The target is the small ribosomal subunit protein bS6 from an unclassified member of Candidatus Omnitrophota, or possibly one domain of it. The binding site lies across a beta sheet and an adjoining helix and loop, with greasy and aromatic side chains bordered by charged ones.

The target sequence is: MNDYEGLFITKSDLKEEELKNVLKVITDVIAKNGGSVTKEENWGKRQLAYPIKKAKEAYYHKIDFTAPTDSITKMEGAYRLNADILRTMITRK

The starting design, a helical minibinder of 86 residues, is: GEELVDEAVEKARKLFRENGLLDSEVEERLEDLRAFLYFALDNEIDLNKVKNSFIRNMRRYLGERYEDVVKEAEKILDEFIKEAMQ

Computed backbone of the complex, before any changes:
């Protein structure tokens, strides 16, 4: 078990319900892989320095969590399959 | 700021291309790198954390055979970080 920070760039053209669903996916993937969320920070909508999949704006989320080291690759793979999650970065604290 | 990010990413892209390693997976990881380097410059995110995440992904994906290429990519990013921190 190690401490991690997850940064997630998600679509900004999501309705409130869809945004809640994306955030639930992010946290459910952590739990499903043996992790626990310790802190959530909604950094809000930001202008992108360059378009990602034609989007010029996106939501940024920071999720602090604990998880087994061997689960991080599985989480990253799961996030990459989700069309509403544009980019993911997980770093060890 | 932003010009340095683009230069570093393109140097890494050229490195992978010259080694025959520039497939769709590496392209996506380079775009992750670009996006989070821009974000880190605008926020209180340690640039070394972004570099380490990218290098971990490349090391895992490319494997031990290409460790020398991964180390060259890390050097490119280390030089970028030194310049950006000036």
């Amino acid at each position: 078990m190690n401490d991690y920070e997850g940064l997630f760039i998600t679509k900004s053209d999501l309705k409130e319900e869809e945004l809640k669903n994306v955030l639930k996916v992010i946290t459910d993937v952590i739990a499903k892989n043996g992790g626990s969320v310790t802190k959530e920070e909604n950094w809000g909508k930001r202008q992108l320095a360059y378009p990602i999949k034609k989007a010029k704006e996106a939501y940024y989320h920071k999720i602090d969590f604990t998880a087994p080291t061997d689960s991080i690759t599985k989480m990253e793979g799961a996030y990459r399959l989700n069309a509403d999650i544009l980019r993911t970065m997980i770093t060890r604290k | 700021g932003e010009e340095l990010v683009d230069e570093a990413v393109e140097k890494a892209r050229k490195l992978f291309r010259e080694n025959g390693l520039l497939d769709s997976e590496v392209e996506e990881r380079l775009e992750d790198l670009r996006a989070f380097l821009y974000f880190a410059l605008d926020n209180e995110i340690d640039l070394n954390k972004v570099k380490n995440s990218f290098i971990r992904n490349m090391r895992r994906y490319l494997g031990e055979r290409y460790e020398d290429v991964v180390k060259e990519a890390e050097k490119i990013l280390d030089e970028f970080i030194k310049e950006a921190m000036q």

Every structure and outcome here is computed, with effects inferred by comparing predicted interfaces rather than by measurement.

At the start, the binder's second helix lays Phe36 and Phe39 on the target's sheet and Tyr38 against its loop, while the third helix reaches the target's Met89 and Glu76. Each round mutates the best design so far, the incumbent, and is judged against it.

Round one pairs E31Y with R56H, and the predicted effect on binding is severely detrimental. In the incumbent, the binder's Glu31 backbone hydrogen-bonds to target Tyr50, and its Arg56 both forms a salt bridge with target Glu76 and hydrogen-bonds to the Ile90 backbone. Histidine is shorter than arginine and usually uncharged, so it may fail at both jobs. The mutant cannot be placed reliably, though, and either mutation could be responsible.

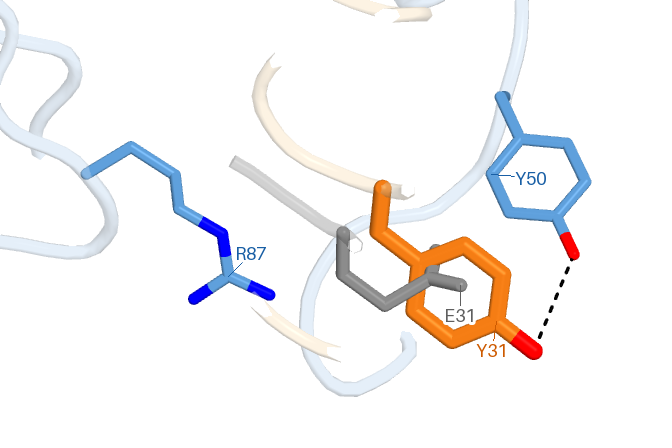
E31Y near target Tyr50 and Arg87, with the old side chain gray, the new one orange and target residues blue. Only one of the repeated predictions is pictured each time, with dashes for its possible hydrogen bonds; a bond that most other predictions lack is treated as absent in the text.

Round two tries R34E, and honestly, the mutant looks like a step backward in the prediction. The binder's Arg34, in the second helix, rests against target Tyr50. Arginine can lie along an aromatic ring in a way a shorter, negative glutamate may not, but there is no trustworthy model of the mutant complex to check this against.

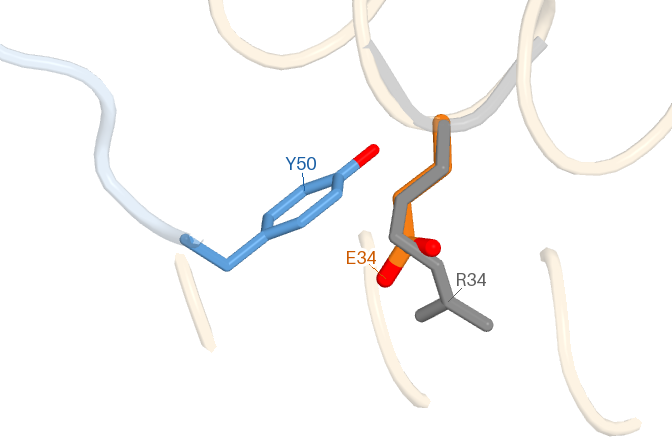
R34E beside target Tyr50.

In round three, F39L greatly strengthens predicted binding. The binder's Phe39 touches target Leu7, Trp43 and Tyr60, and leucine keeps the two aromatic partners. Nearby, binder Glu44 takes over from Asn43 against target Trp43 and Arg46, forming a salt bridge with the latter, while binder Ser53 loses its hydrogen bond to the target's Ile90 backbone. A smaller hydrophobic side chain may let the neighboring loop settle better. F39L is carried forward.

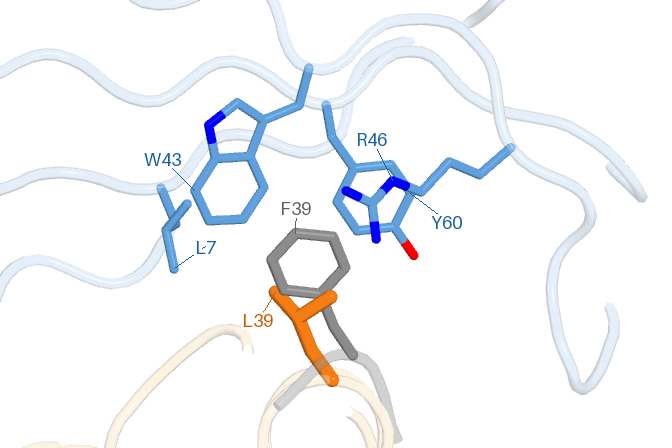
F39L among target Leu7, Trp43, Arg46 and Tyr60.

Round four gives the binder N43S, and it will likely bind the target no differently. Its loop residue Asn43 now has no lasting contact, whereas serine touches target Trp43. Binder Ser53 regains its hydrogen bond, but Glu44 lets go of target Trp43 and Arg46. The exchange seems to balance out, and the incumbent stays.

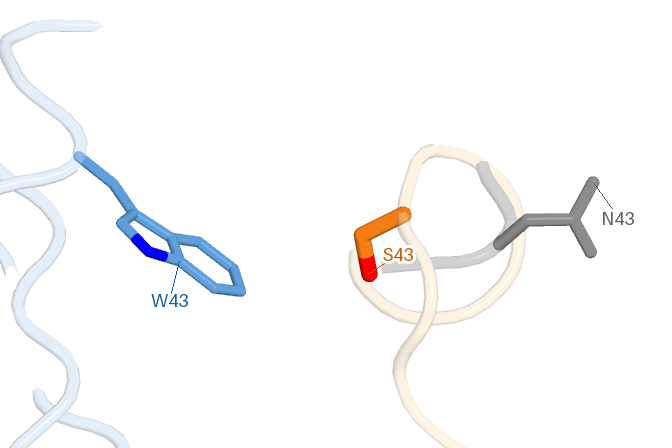
N43S next to target Trp43.

Round five combines M58I and M85E, which are expected to improve binding. These positions, in the binder's third and fourth helices, have no persistent contact with the target before or after. Elsewhere, binder Glu31 loses its bond to target Tyr50, and Asp32 stops nestling against target Arg87. The contacts do not explain the gain, and neither mutation can be credited alone. Both join the incumbent.

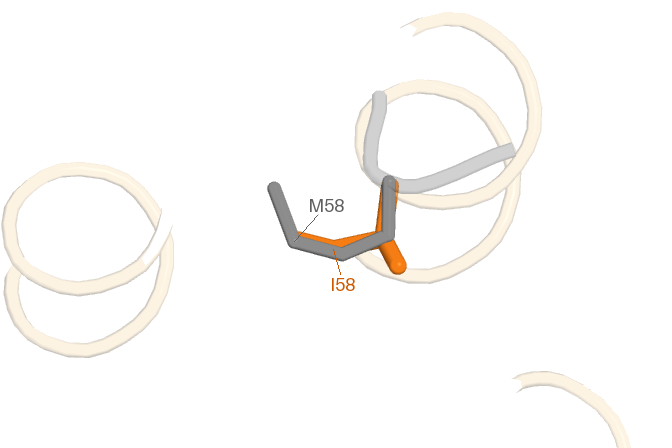
M58I, with no target residue close enough to draw.

Round six brings E28Y and L39S, which in the model appear to compromise binding badly. Binder Glu28 gives up its salt bridge with target Arg87, and the tyrosine leans on Arg80 instead. Serine at binder position 39 touches and hydrogen-bonds to target Tyr60 but no longer reaches Trp43. Losing a charge pair and putting a small polar group on a hydrophobic patch are both plausible costs. The incumbent stands.

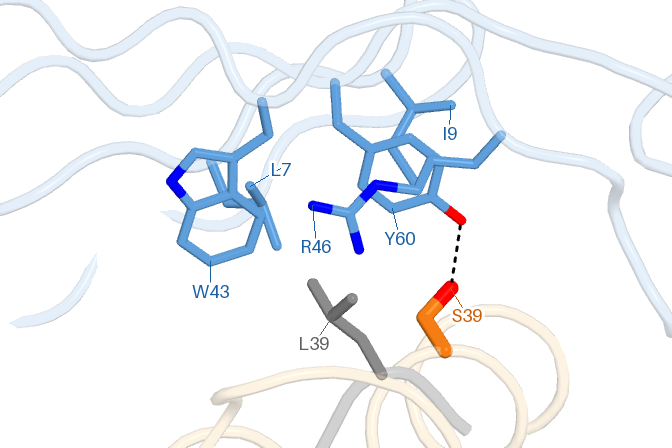
L39S facing target Leu7, Ile9, Trp43, Arg46 and Tyr60.

Round seven tests E28D, and its computed effect on binding is unfavorable. Aspartate keeps the charge of the binder's Glu28 but is one carbon shorter, and the salt bridge with target Arg87 dwindles to a glancing contact. Binder Asn57 also loses its hydrogen bond to target Arg80, although Glu31 recovers its bond to target Tyr50. Reach seems to matter here as well as charge.

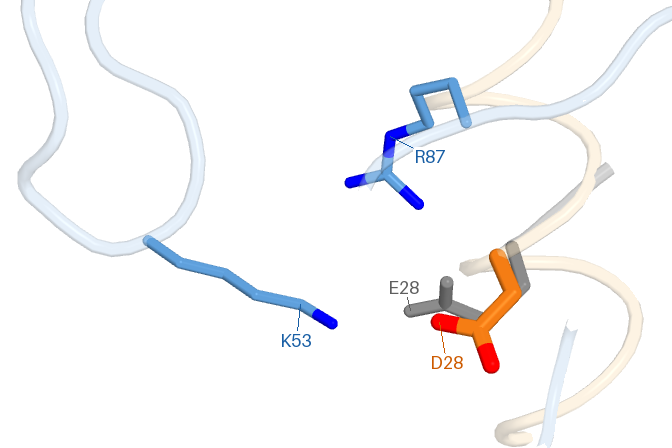
E28D near target Lys53 and Arg87.

In round eight, the N57R mutant looks like a setback for predicted binding. Binder Asn57, in the third helix, hydrogen-bonds to target Arg80. Arginine instead forms a salt bridge with target Glu76 and bonds to the Thr88 backbone. That sounds attractive, but binder Arg56 loses its bond to the target's Ile90 backbone, and Arg29 comes away from target Arg80. A new salt bridge may not pay for what it disturbs.

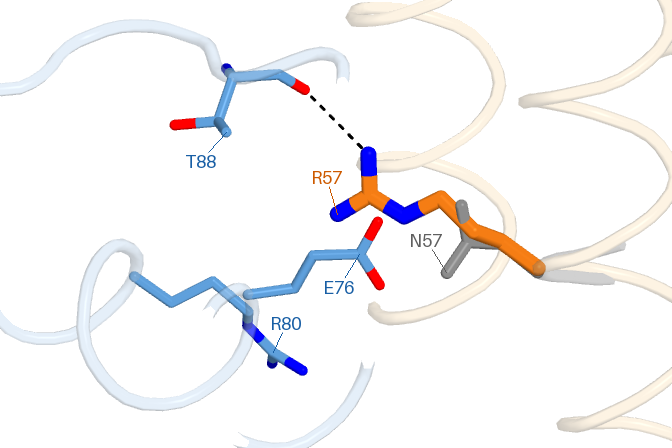
N57R among target Glu76, Arg80 and Thr88.

In round nine, E31R with E44R sharply weakens modelled binding. Binder position 31 only grazes the target with either side chain. At loop position 44, arginine still lies against target Trp43, but the salt bridge with Arg46 becomes a meeting of two positive charges. Binder Asp42 pairs with that arginine instead, while Asn57 loses target Arg80. Repulsion is a reasonable suspect, though the two mutations are not separated.

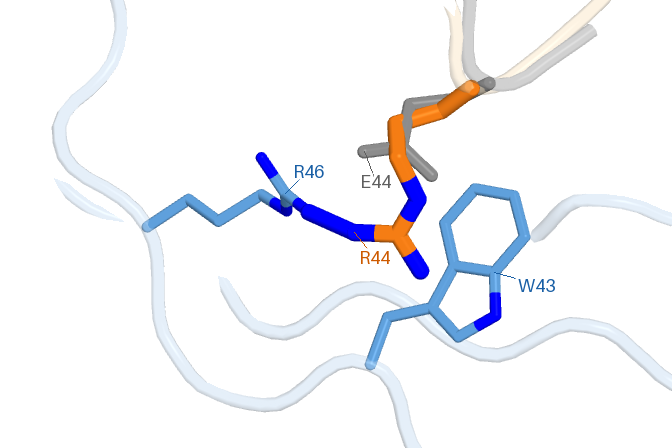
E44R beside target Trp43 and Arg46.

If the binder is given E2D and N57G, as in round ten, it will likely bind the target worse. Its Glu2, in the first helix, merely brushes target Ala49, and aspartate makes no regular contact. Glycine at position 57 removes the hydrogen bond to target Arg80 and may loosen the binder's helix. New salt bridges, from binder Arg29 to target Glu76 and binder Asp32 to target Arg80, apparently do not compensate.

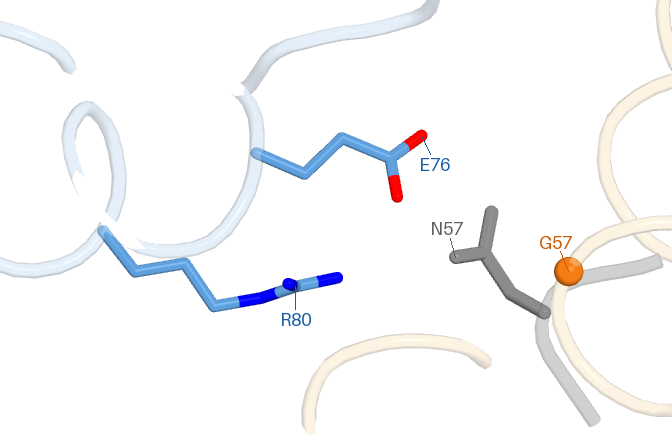
N57G near target Glu76 and Arg80.

Round eleven introduces L47F and S53A, both in the third helix, and the pair is expected to improve binding. Binder position 47 stays clear of the target, while alanine at 53 sits against target Met89, as serine did. Binder Leu39 also gains contact with target Leu7. Alanine favors helices and suits a nonpolar neighbor, but the phenylalanine could equally be helping from within the binder. Both are carried forward.

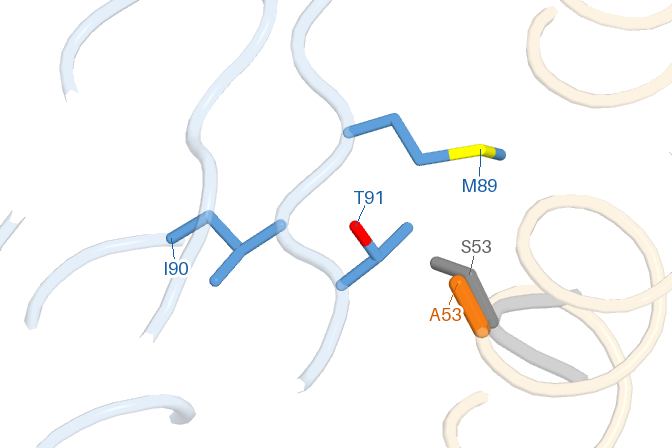
S53A against target Met89, Ile90 and Thr91.

In round twelve, L33A appears to compromise predicted binding. Neither leucine nor alanine at this position in the binder's second helix holds on to the target, and no other contact changes, so the interface offers no explanation. Perhaps the leucine supports the binder's own fold.

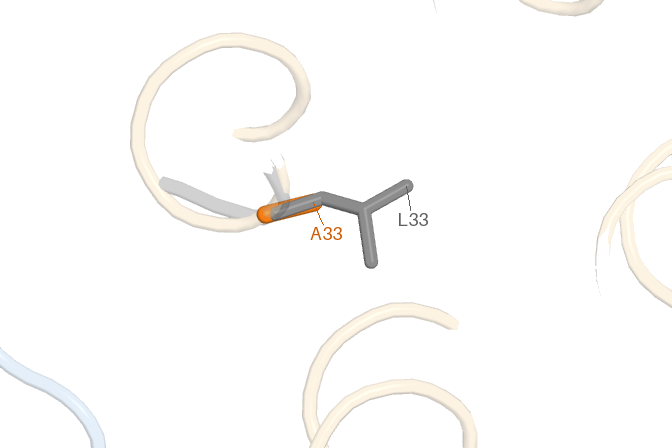
L33A, with no target residue near enough to show.

Round thirteen joins R29W with N57Y, and the predicted effect is strongly detrimental. Binder Arg29 rests on target Arg80 despite the like charges there and at Arg87, while tryptophan scarcely reaches Arg80. Binder Asn57 hydrogen-bonds to target Glu76 in this incumbent, and tyrosine keeps that bond and adds surface contact. Binder Leu39, however, slips off target Leu7. Two bulky rings may fit this polar edge poorly, outweighing any relief from repulsion.

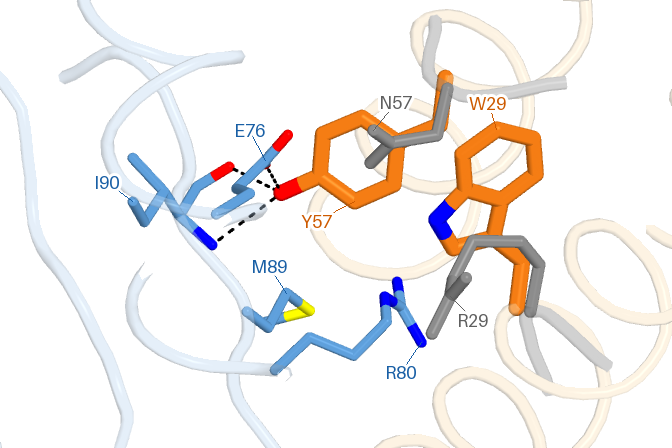
N57Y and R29W with target Glu76, Arg80, Met89 and Ile90.

Round fourteen tries E2I with F36W, and frankly, the modelled mutant looks like a long step backward. Isoleucine loses the binder's faint contact with target Ala49. Tryptophan meets the same target residues as Phe36, namely Leu7, Ile9, Arg87, Thr88 and Met89, but the whole binder shifts. Its Glu28 switches from target Arg87 to Arg80, and its Arg34 leaves target Tyr50. The larger ring may be prying the helix out of place, although it is not tested alone.

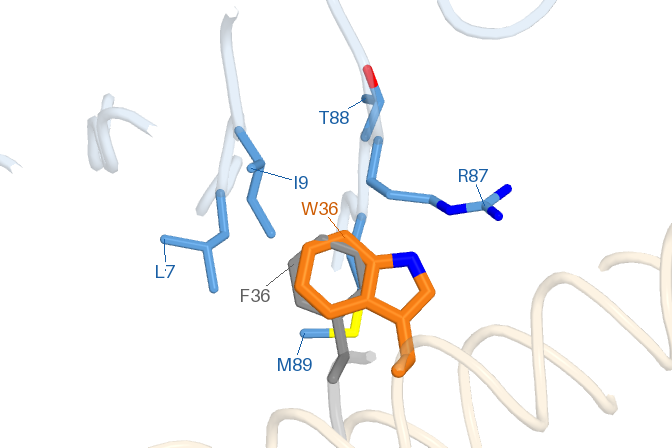
F36W over target Leu7, Ile9, Arg87, Thr88 and Met89.

In round fifteen, Y38F weakens computed binding. Both rings, on the binder's second helix, lie against target Ala49 and Tyr50, and only the hydroxyl is removed. It may suit a partly exposed loop surface, but the unchanged contacts do not account for the loss.

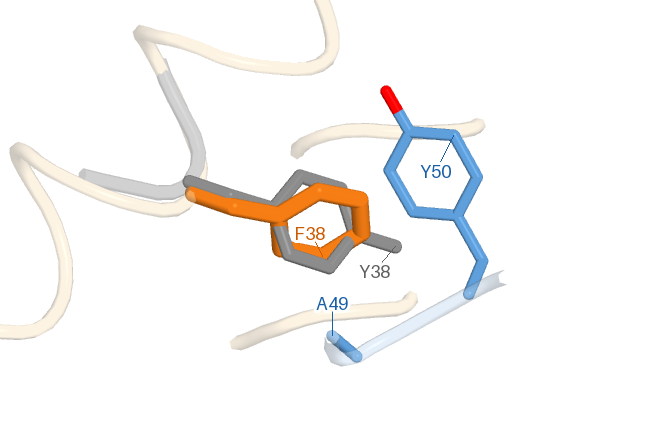
Y38F against target Ala49 and Tyr50.

Given L39I in round sixteen, the binder will likely hold the target less well. Isoleucine keeps target Leu7 and Tyr60 but trades Trp43 for Ile9. It is the same size as leucine and branches closer to the backbone, so shape appears to count as well as hydrophobicity. Leu39 stays in the incumbent.

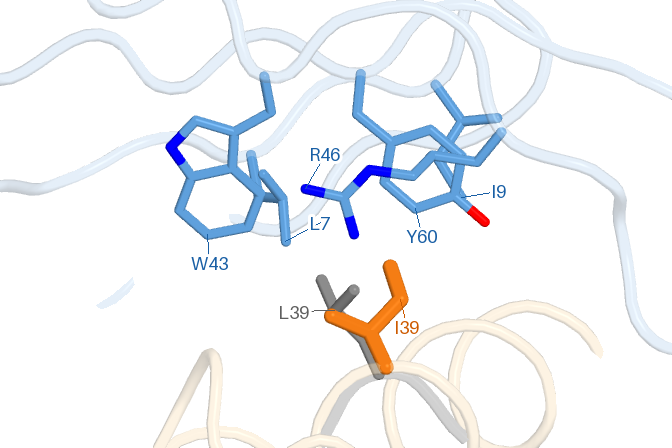
L39I among target Leu7, Ile9, Trp43, Arg46 and Tyr60.

Round seventeen applies F36Q and V50I, which are expected to weaken binding considerably. In the incumbent, binder Phe36 spans the middle of the sheet and Val50 touches target Met89. The mutant has no dependable placement, so its contacts are unknown. Putting a polar amide on a largely hydrophobic surface is the likelier cost, though the larger isoleucine might also crowd the methionine.

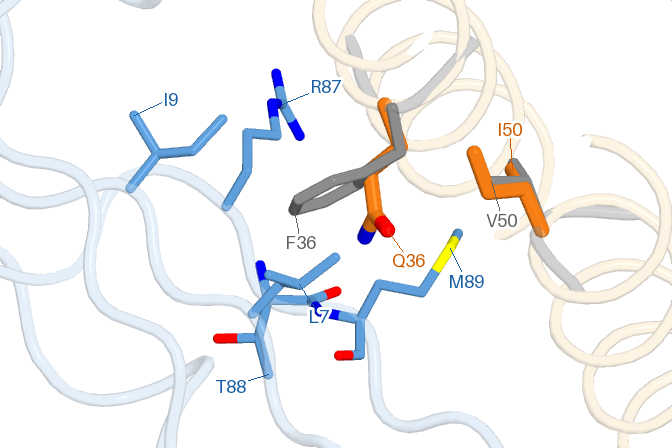
F36Q and V50I, laid onto the incumbent's pose, with target Leu7, Ile9, Arg87, Thr88 and Met89.

In round eighteen, L39W and R56S appear to damage predicted binding heavily. Tryptophan keeps the target partners of Leu39 and adds Ile9 and His61, while serine loses the hold that binder Arg56 had on target Glu76 and the Ile90 backbone. Binder Glu25, Asn57 and Arg60 also lose contacts with the target's helix. Excess bulk, the missing arginine or both could be the cause.

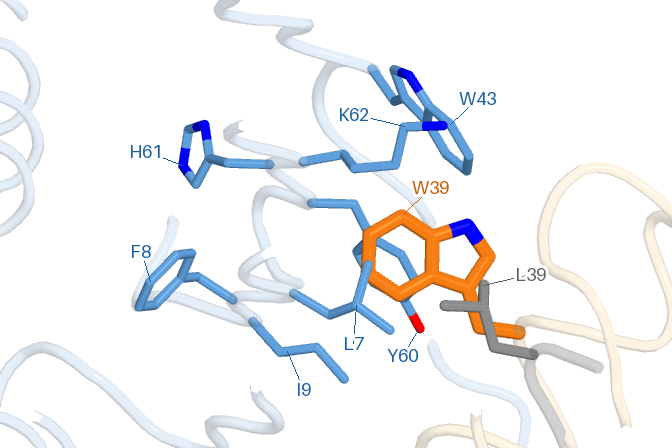
L39W with target Leu7, Ile9, Trp43, Tyr60 and His61.

The best design overall is the incumbent from round eleven, carrying F39L, L47F, S53A, M58I and M85E. It is predicted to bind far better than the start, with a confidently modelled interface.

Its sequence is: GEELVDEAVEKARKLFRENGLLDSEVEERLEDLRAFLYLALDNEIDFNKVKNAFIRNIRRYLGERYEDVVKEAEKILDEFIKEAEQ

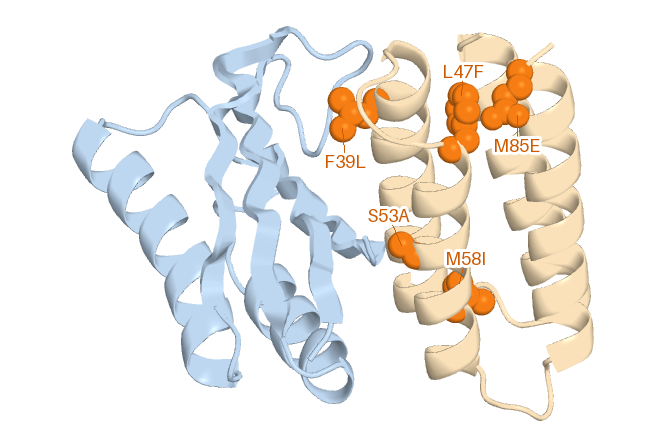
The final complex, with the target pale blue, the binder pale orange and side chains that differ from the start as orange spheres.

For this target, the predictions favor a hydrophobic center of the right size. Binder Phe36 covers the sheet around target Leu7, Ile9 and Met89, with binder Val50 and Ala53 also against Met89. Leucine at binder position 39, meeting target Leu7, Trp43 and Tyr60, is the best-supported choice, since it beats both phenylalanine and isoleucine in single mutations. At the target's Tyr50 loop, the predictions prefer binder Arg34 to glutamate and Tyr38 to phenylalanine.

Around that center, they favor complementary charges with enough reach: binder Glu25 to target Arg80, Glu28 and Asp32 to Arg87, Glu44 to Arg46, Lys49 to Glu5, and Arg56 to Glu76. Of these, only Glu28 is tested alone. Asparagine at binder position 57 fares better than any variant that replaces it, and Leu33 is worth keeping despite lying outside the interface.

The predictions argue against shortening Glu28. With less certainty, because the mutations come in pairs, they also argue against tryptophan or polar side chains at binder positions 36 and 39, a positive charge facing target Arg46, and giving up the binder's Arg56.